Scientist: A tryptophan on a strand stands out at this site on the lumazine-binding domain protein from Promicromonosporaceae, alongside helices carrying both oily and acidic side chains.

The target sequence is MVQAVVDAINDRDAELVAEMTTSGFHDHLEQTWLARGYLTDATIGATRDRAGPGTAYSEANTAAVNLTFTPEQADSSMTNGEPTTWSVLLVEQDGRWVVFDMGAG

Our starting minibinder, 80 residues long, is LPENLSPEEARRIARAFKERIERDGSEPWAASVIEEVRARARAARSRELEANFLTLLVAVRRSYREWRRRKRRERGEPED

The two are predicted to dock like this:
Amino acid sequence: MVQAVVDAINDRDAELVAEMTTSGFHDHLEQTWLARGYLTDATIGATRDRAGPGTAYSEANTAAVNLTFTPEQADSSMTNGEPTTWSVLLVEQDGRWVVFDMGAG
Amino acid sequence: LPENLSPEEARRIARAFKERIERDGSEPWAASVIEEVRARARAARSRELEANFLTLLVAVRRSYREWRRRKRRERGEPED
């Protein structure tokens, strides 16, 4: 799932990204990673369950996946060329896992 | 499309799709393939199977979007 989201973002395939994300997070991505920047050299790291406490999905099946990547051409919020590790937060909806958040913490 | 999909099969099917759409693709045919792959990803019963079908979906949509952009460019260029 997470690798497919990264690939769709880098392809600027907003329709496909929307199928893999919640609507709120897709709107965020439209203004950030779908507008500019690339997540290069992405690798998938550790997975943990129960990423929902403190979120809108506290009672849902949730997970967090570490994503290590090197941002390129991203806006000023990122240091391009420097490997960065973020958490990709997923929630299970209708038997599917979709991303509802992505970031440093 | 097979019920189980390996990463290697996904790449092979994606390559076949790219070659076919470039040779004699059409919008209805491409849409039907994409919808079948999408349906298989949604019906997958494991994370691994879902991931493999999503990988295929990304690849076929990439080839389709490249093909569509080329057709738009051809339509727009005859005015030159």
């Amino acid at each position: 799932m997470v690798q497919a989201v990264v690939d769709a973002i880098n392809d600027r395939d907003a329709e496909l990204v929307a199928e893999m994300t919640t609507s709120g997070f897709h709107d965020h991505l439209e203004q950030t990673w779908l507008a500019r920047g690339y997540l290069t050299d992405a690798t998938i790291g550790a997975t943990r369950d129960r990423a929902g406490p403190g979120t809108a999905y506290s009672e849902a099946n949730t997970a967090a996946v570490n994503l290590t990547f090197t941002p390129e051409q991203a806006d000023s919020s990122m240091t391009n060329g420097e490997p960065t590790t973020w958490s990709v937060l997923l929630v299970e909806q209708d038997g599917r896992w979709v991303v509802f958040d992505m970031g440093a913490g | 499309l097979p019920e189980n999909l390996s990463p290697e099969e996904a790449r092979r099917i994606a390559r076949a799709f790219k070659e076919r759409i470039e040779r004699d693709g059409s919008e209805p045919w491409a849409a039907s393939v994409i919808e079948e792959v999408r349906a298989r990803a949604r019906a997958a019963r494991s994370r691994e199977l879902e991931a493999n079908f999503l990988t295929l979906l990304v690849a076929v949509r990439r080839s389709y979007r490249e093909w569509r952009r080329r057709k738009r460019r051809e339509r727009g260029e005859p005015e030159d």

Colleague: All the structures and binding effects here come from computation, not measurement. In the starting model, the binder's third helix lays Leu54, Leu57 and Val58 against the target's Met1, Leu16 and Ala4, while Arg61, Arg62 and Arg65 meet the target's acidic stretch from Asp11 to Glu15.

Scientist: With alanine in place of Pro28 and glycine in place of Ala51, does the binder hold on as well as before?

Colleague: Yes, about as well, by prediction. Position 28 makes no steady contact, and either residue at 51 only grazes the target's Met1. The starting design stays.

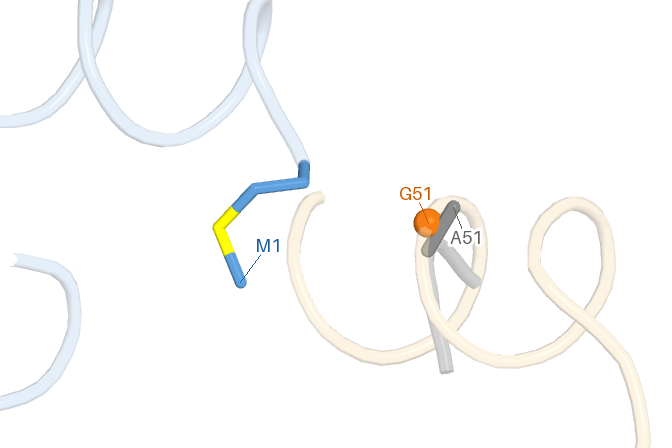
Glycine in place of Ala51 near the target's Met1, with old side chains gray, new ones orange and target residues blue. Throughout, dashed lines are the polar contacts of just the one model drawn; the description keeps to bonds found in a majority of the models.

Scientist: Do tyrosine in place of Arg47 and glutamine in place of Glu50 make the association less stable?

Colleague: No, predicted stability is about the same. The old residues hardly reach the target's Trp97. Both new ones rest against it, and Gln50 hydrogen-bonds to its backbone, but that brings no clear gain and neither is kept.

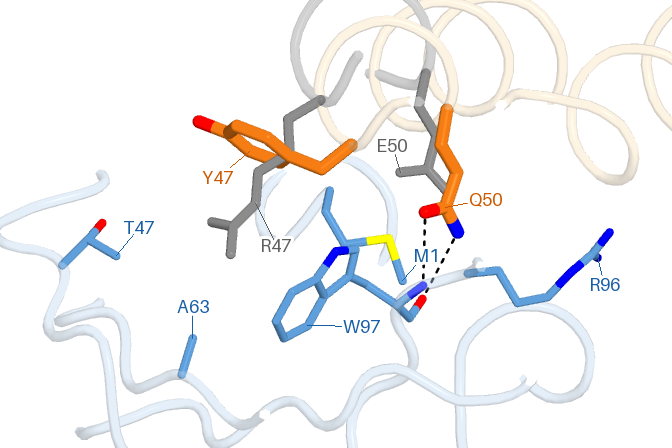
Tyrosine in place of Arg47 and glutamine in place of Glu50, near the target's Met1, Arg96 and Trp97.

Scientist: How is binding strength affected by lysine in place of Arg47, tyrosine in place of Leu54, isoleucine in place of Leu57 and glutamate in place of Arg62?

Colleague: Predicted strength falls, and the mutant has no reliable placement. Arg62 pairs with the target's Asp11, which glutamate would probably repel, though any of the four edits could contribute.

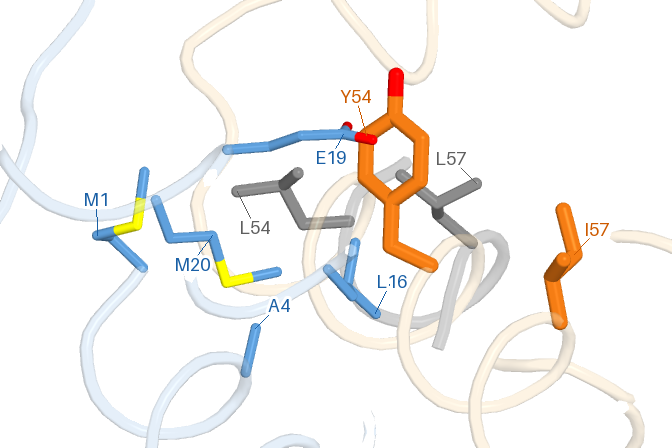
Tyrosine in place of Leu54 and isoleucine in place of Leu57, laid onto the earlier pose near the target's Met1 and Leu16.

Scientist: Does a mutant with glutamate in place of Pro28 and tyrosine in place of Val33 keep its grip?

Colleague: Yes, and the predicted grip improves, making it the best design so far. Neither second-helix position steadily touches the target, before or after. The binder's Val58 gains contact with the target's Asp7, but any effect is presumably indirect.

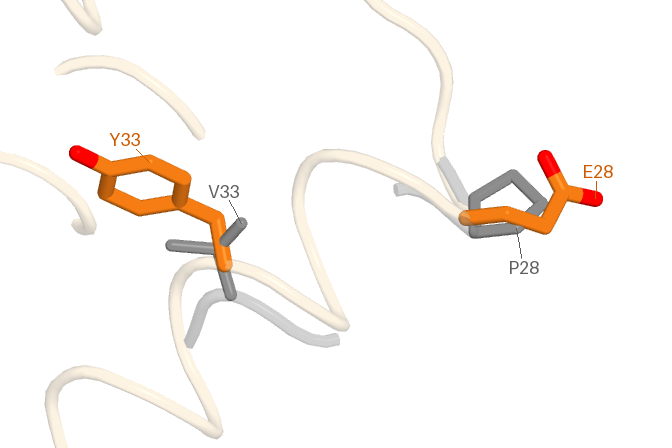
Glutamate in place of Pro28 and tyrosine in place of Val33, with no target residue close enough to draw.

Scientist: Is the complex less stable with lysine in place of both Glu50 and Arg65?

Colleague: Yes, it is predicted to be, and its arrangement becomes uncertain. Arg65 forms a salt bridge with the target's Asp13 and hydrogen-bonds to the backbone of Asp11 and Arg12. Lysine keeps the charge but may not manage all those bonds. The charge reversal at 50 could also matter.

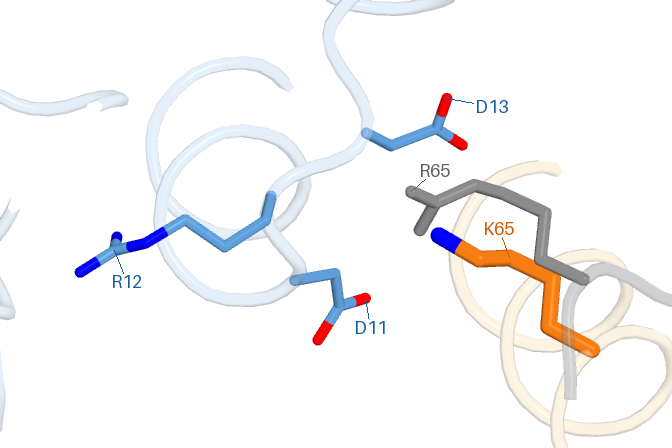
Lysine in place of Arg65, near the target's Asp11, Arg12 and Asp13.

Scientist: What is the impact of tyrosine in place of Arg47, glutamine in place of Glu50, phenylalanine in place of Leu54 and arginine in place of Glu66?

Colleague: Predicted binding strengthens, and all four carry forward. Tyr47 and Gln50 settle against the target's Met1 and Trp97, with Gln50 again bonding to the backbone. Where Leu54 touches the target's Met1 and Ala4, the broader Phe54 spans Met1, Leu16, Glu19 and Met20. Position 66 stays out of contact. The ring plausibly covers this oily patch better, but this mutant doesn't isolate it.

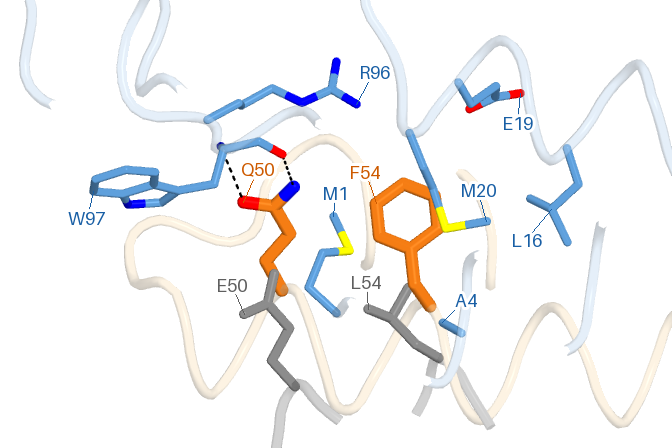
Phenylalanine in place of Leu54 and glutamine in place of Glu50, near the target's Met1, Leu16, Met20 and Trp97.

Scientist: With leucine in place of Tyr47 and isoleucine in place of Arg61, does it hold as well?

Colleague: No, the predicted hold is far weaker, with no trustworthy pose. The edits remove both the ring lying against the target's Met1 and Trp97 and the charge that pairs with its Asp13 and Glu15. Either loss could be responsible.

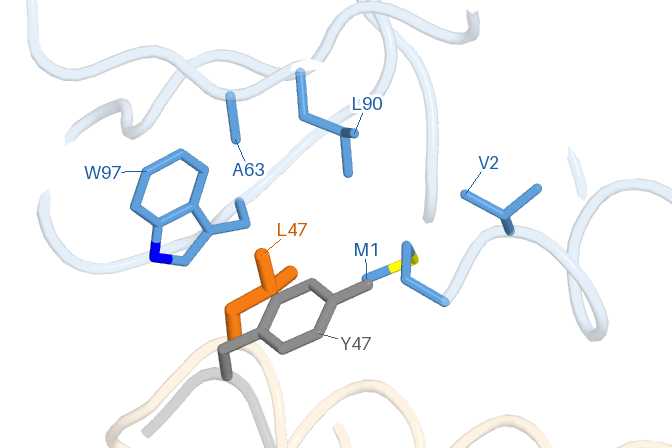
Leucine in place of Tyr47, near the target's Met1, Val2 and Trp97.

Scientist: Does leucine in place of Glu77 destabilize the association?

Colleague: No, the modelled association becomes more stable, so this is now the best design so far. Neither residue at this loop position has a steady target contact, which leaves the gain unexplained.

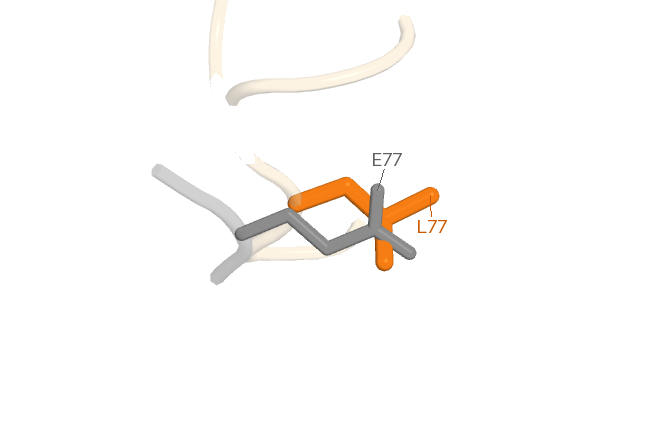
Leucine in place of Glu77, with no target residue near enough to show.

Scientist: What do isoleucine in place of Arg38 and histidine in place of Phe54 do to binding strength?

Colleague: They lower it in the prediction. Arg38 forms a salt bridge with the target's Glu19, which isoleucine only brushes. His54 still meets the target's Met1 and Met20, but its more polar ring may suit them less. The binder's Gln50 and Ala51 also lose touch with Met1.

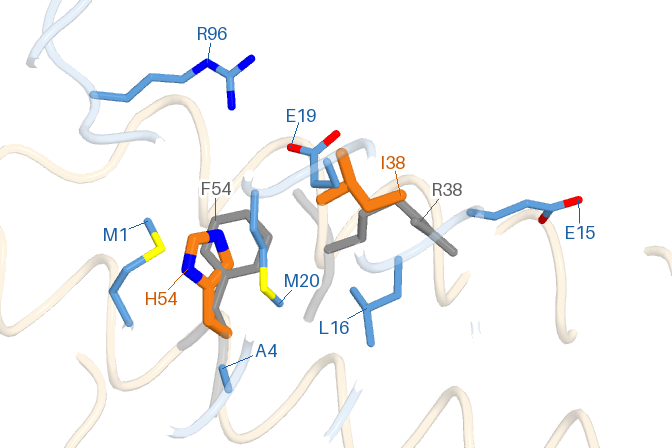
Isoleucine in place of Arg38 and histidine in place of Phe54, near the target's Met1, Glu19 and Met20.

Scientist: Does the binder hold as well with tyrosine in place of Phe54, methionine in place of Arg61, isoleucine in place of Arg62 and glycine in place of Arg65?

Colleague: No, it is expected to hold far less well, and no dependable pose emerges. Removing three arginines strips away the salt bridges to the target's Asp11, Asp13 and Glu15. That seems the likelier cause, so tyrosine can't be judged separately.

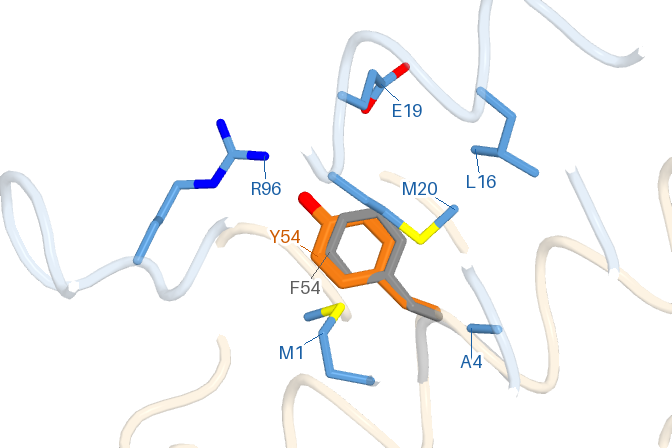
Tyrosine in place of Phe54, laid onto the earlier pose near the target's Met1, Leu16 and Met20.

Scientist: Do lysine in place of Arg38 and isoleucine in place of Leu57 reduce stability?

Colleague: Yes, computed stability drops. The salt bridge from position 38 moves from the target's Glu19 to Glu15. Ile57 still touches the target's Leu16, but the binder's Val58 no longer does, and Arg65 loses a backbone hydrogen bond. These conservative edits may be enough to disturb the fit.

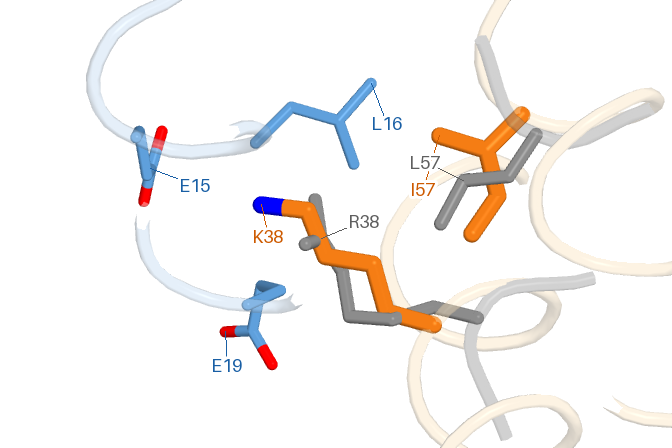
Lysine in place of Arg38 and isoleucine in place of Leu57, near the target's Glu15, Leu16 and Glu19.

Scientist: How does binding respond to leucine in place of both Ala31 and Arg38, with glycine in place of Arg40?

Colleague: Predicted strength rises, and all three edits are kept. Leu38 rests against the target's Glu19 without a salt bridge, so that charge pair appears dispensable here. Positions 31 and 40 make no steady contact. The binder's Arg45 now reaches the target's Gly95, and Tyr47 hydrogen-bonds to the backbone of its Met1. No single edit can take the credit.

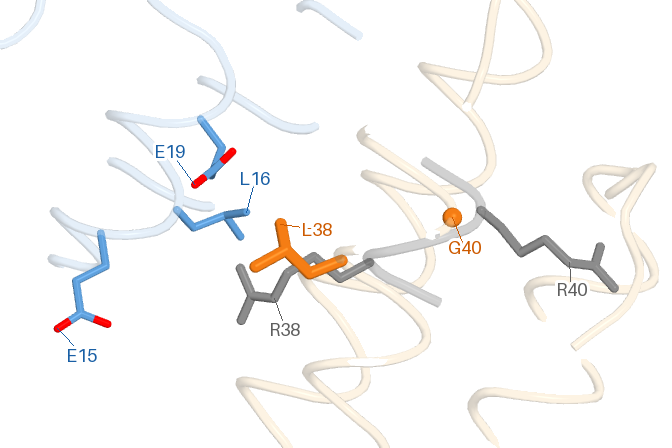
Leucine in place of Arg38 and glycine in place of Arg40, with the target's Glu15, Leu16 and Glu19.

Scientist: Does the grip last with histidine in place of Phe54, isoleucine in place of Val58, and phenylalanine in place of both Leu57 and Arg61?

Colleague: No, the predicted grip is much weaker, and the placement is unreliable. All four original residues touch the target's Leu16. Reshaping them may spoil that packing, and phenylalanine cannot replace Arg61's salt bridges.

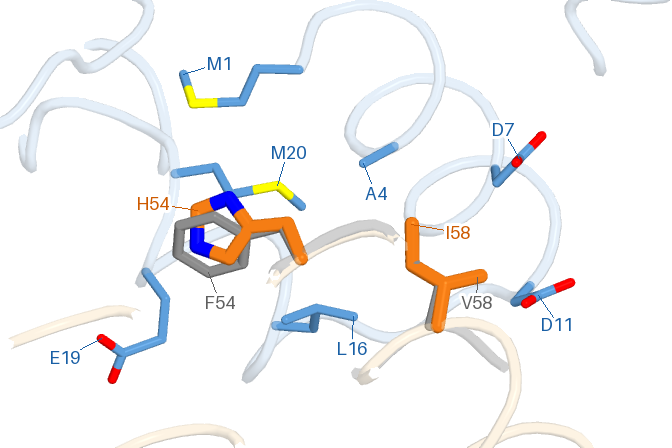
Histidine in place of Phe54 and isoleucine in place of Val58, laid onto the earlier pose near the target's Ala4, Leu16 and Met20.

Scientist: Is association less stable with asparagine in place of Arg42, methionine in place of Val58, lysine in place of Arg62 and tyrosine in place of Arg65?

Colleague: Yes, far less by prediction, with no convincing pose. These arginines pair with the target's Glu19, Asp11 and Asp13, and only position 62 stays positive. Methionine may also crowd the spot where valine meets the target's Ala4 and Leu16.

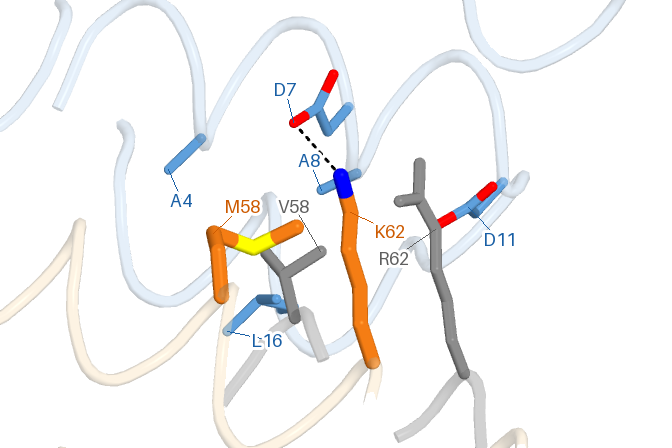
Methionine in place of Val58 and lysine in place of Arg62, near the target's Ala4, Asp11 and Leu16.

Scientist: What is the effect of glutamate in place of Phe54?

Colleague: Predicted binding weakens greatly. Of the ring's partners on the target, Met1, Leu16, Glu19 and Met20, glutamate keeps only Met20. The binder shifts, and Tyr47 loses its hydrogen bond. This lone edit shows that position 54 matters, probably because a negative charge fits poorly on an oily patch beside Glu19.

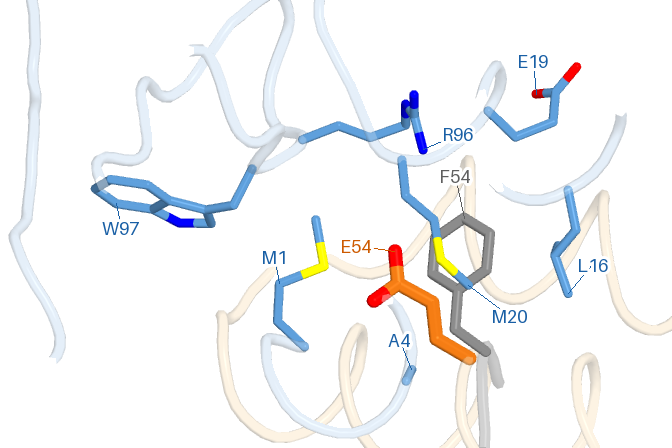
Glutamate in place of Phe54, near the target's Met1, Leu16, Glu19 and Met20.

Scientist: With proline in place of Tyr47, isoleucine in place of Ala51 and leucine in place of Arg62, does it still hold as well?

Colleague: No, the modelled hold is far poorer, and its pose is in doubt. Proline removes the ring against the target's Met1 and Trp97, isoleucine may crowd Met1 where alanine fits, and leucine cannot pair with its Asp11.

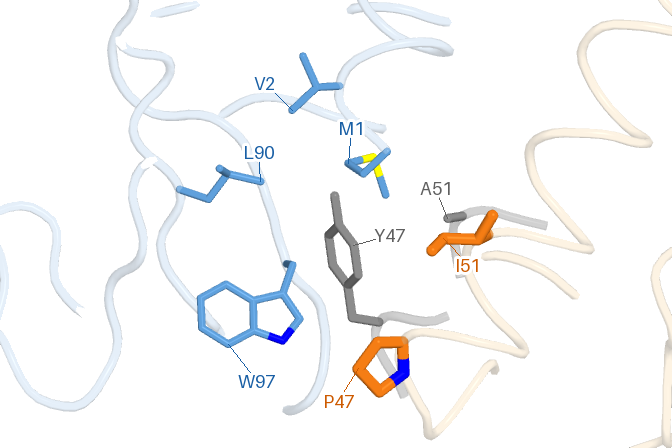
Proline in place of Tyr47 and isoleucine in place of Ala51, near the target's Met1 and Trp97.

Scientist: Which design comes out best overall?

Colleague: The mutant that adds Leu31, Leu38 and Gly40 to the earlier Glu28, Tyr33, Tyr47, Gln50, Phe54, Arg66 and Leu77. It is predicted to bind far better than the start, with a confidently modelled interface.

Its sequence is LPENLSPEEARRIARAFKERIERDGSEEWALSYIEEVLAGARAARSYELQANFFTLLVAVRRSYRRWRRRKRRERGLPED

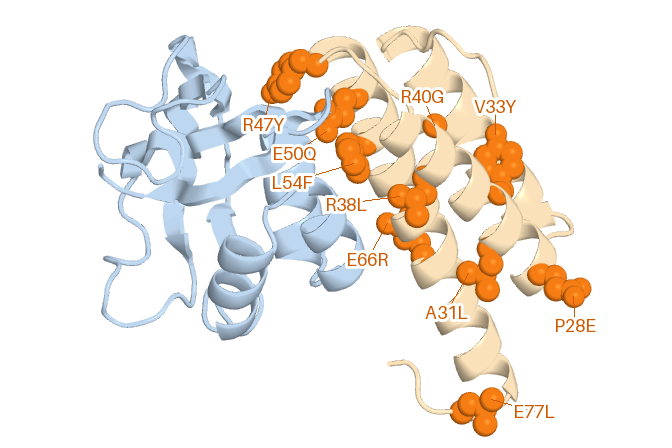
The whole final complex, with the target pale blue, the binder pale orange and side chains that differ from the start as orange spheres.

Scientist: So what does this target want from a binder?

Colleague: The predictions favor phenylalanine at 54 over the target's Met1, Leu16 and Met20, with Leu57 and Val58 completing the cover of Leu16. Tyr47, Gln50 and a small Ala51 suit the corner formed by the target's Met1 and Trp97. Its Glu19 takes a salt bridge from Arg42, and leucine serves at 38.

They also favor arginines at 61, 62 and 65, facing the target's Asp11, Asp13 and Glu15. Every mutant replacing one loses a reliable pose, though always alongside other edits. Avoid giving up those arginines, even for lysine, and above all avoid a negative charge at 54.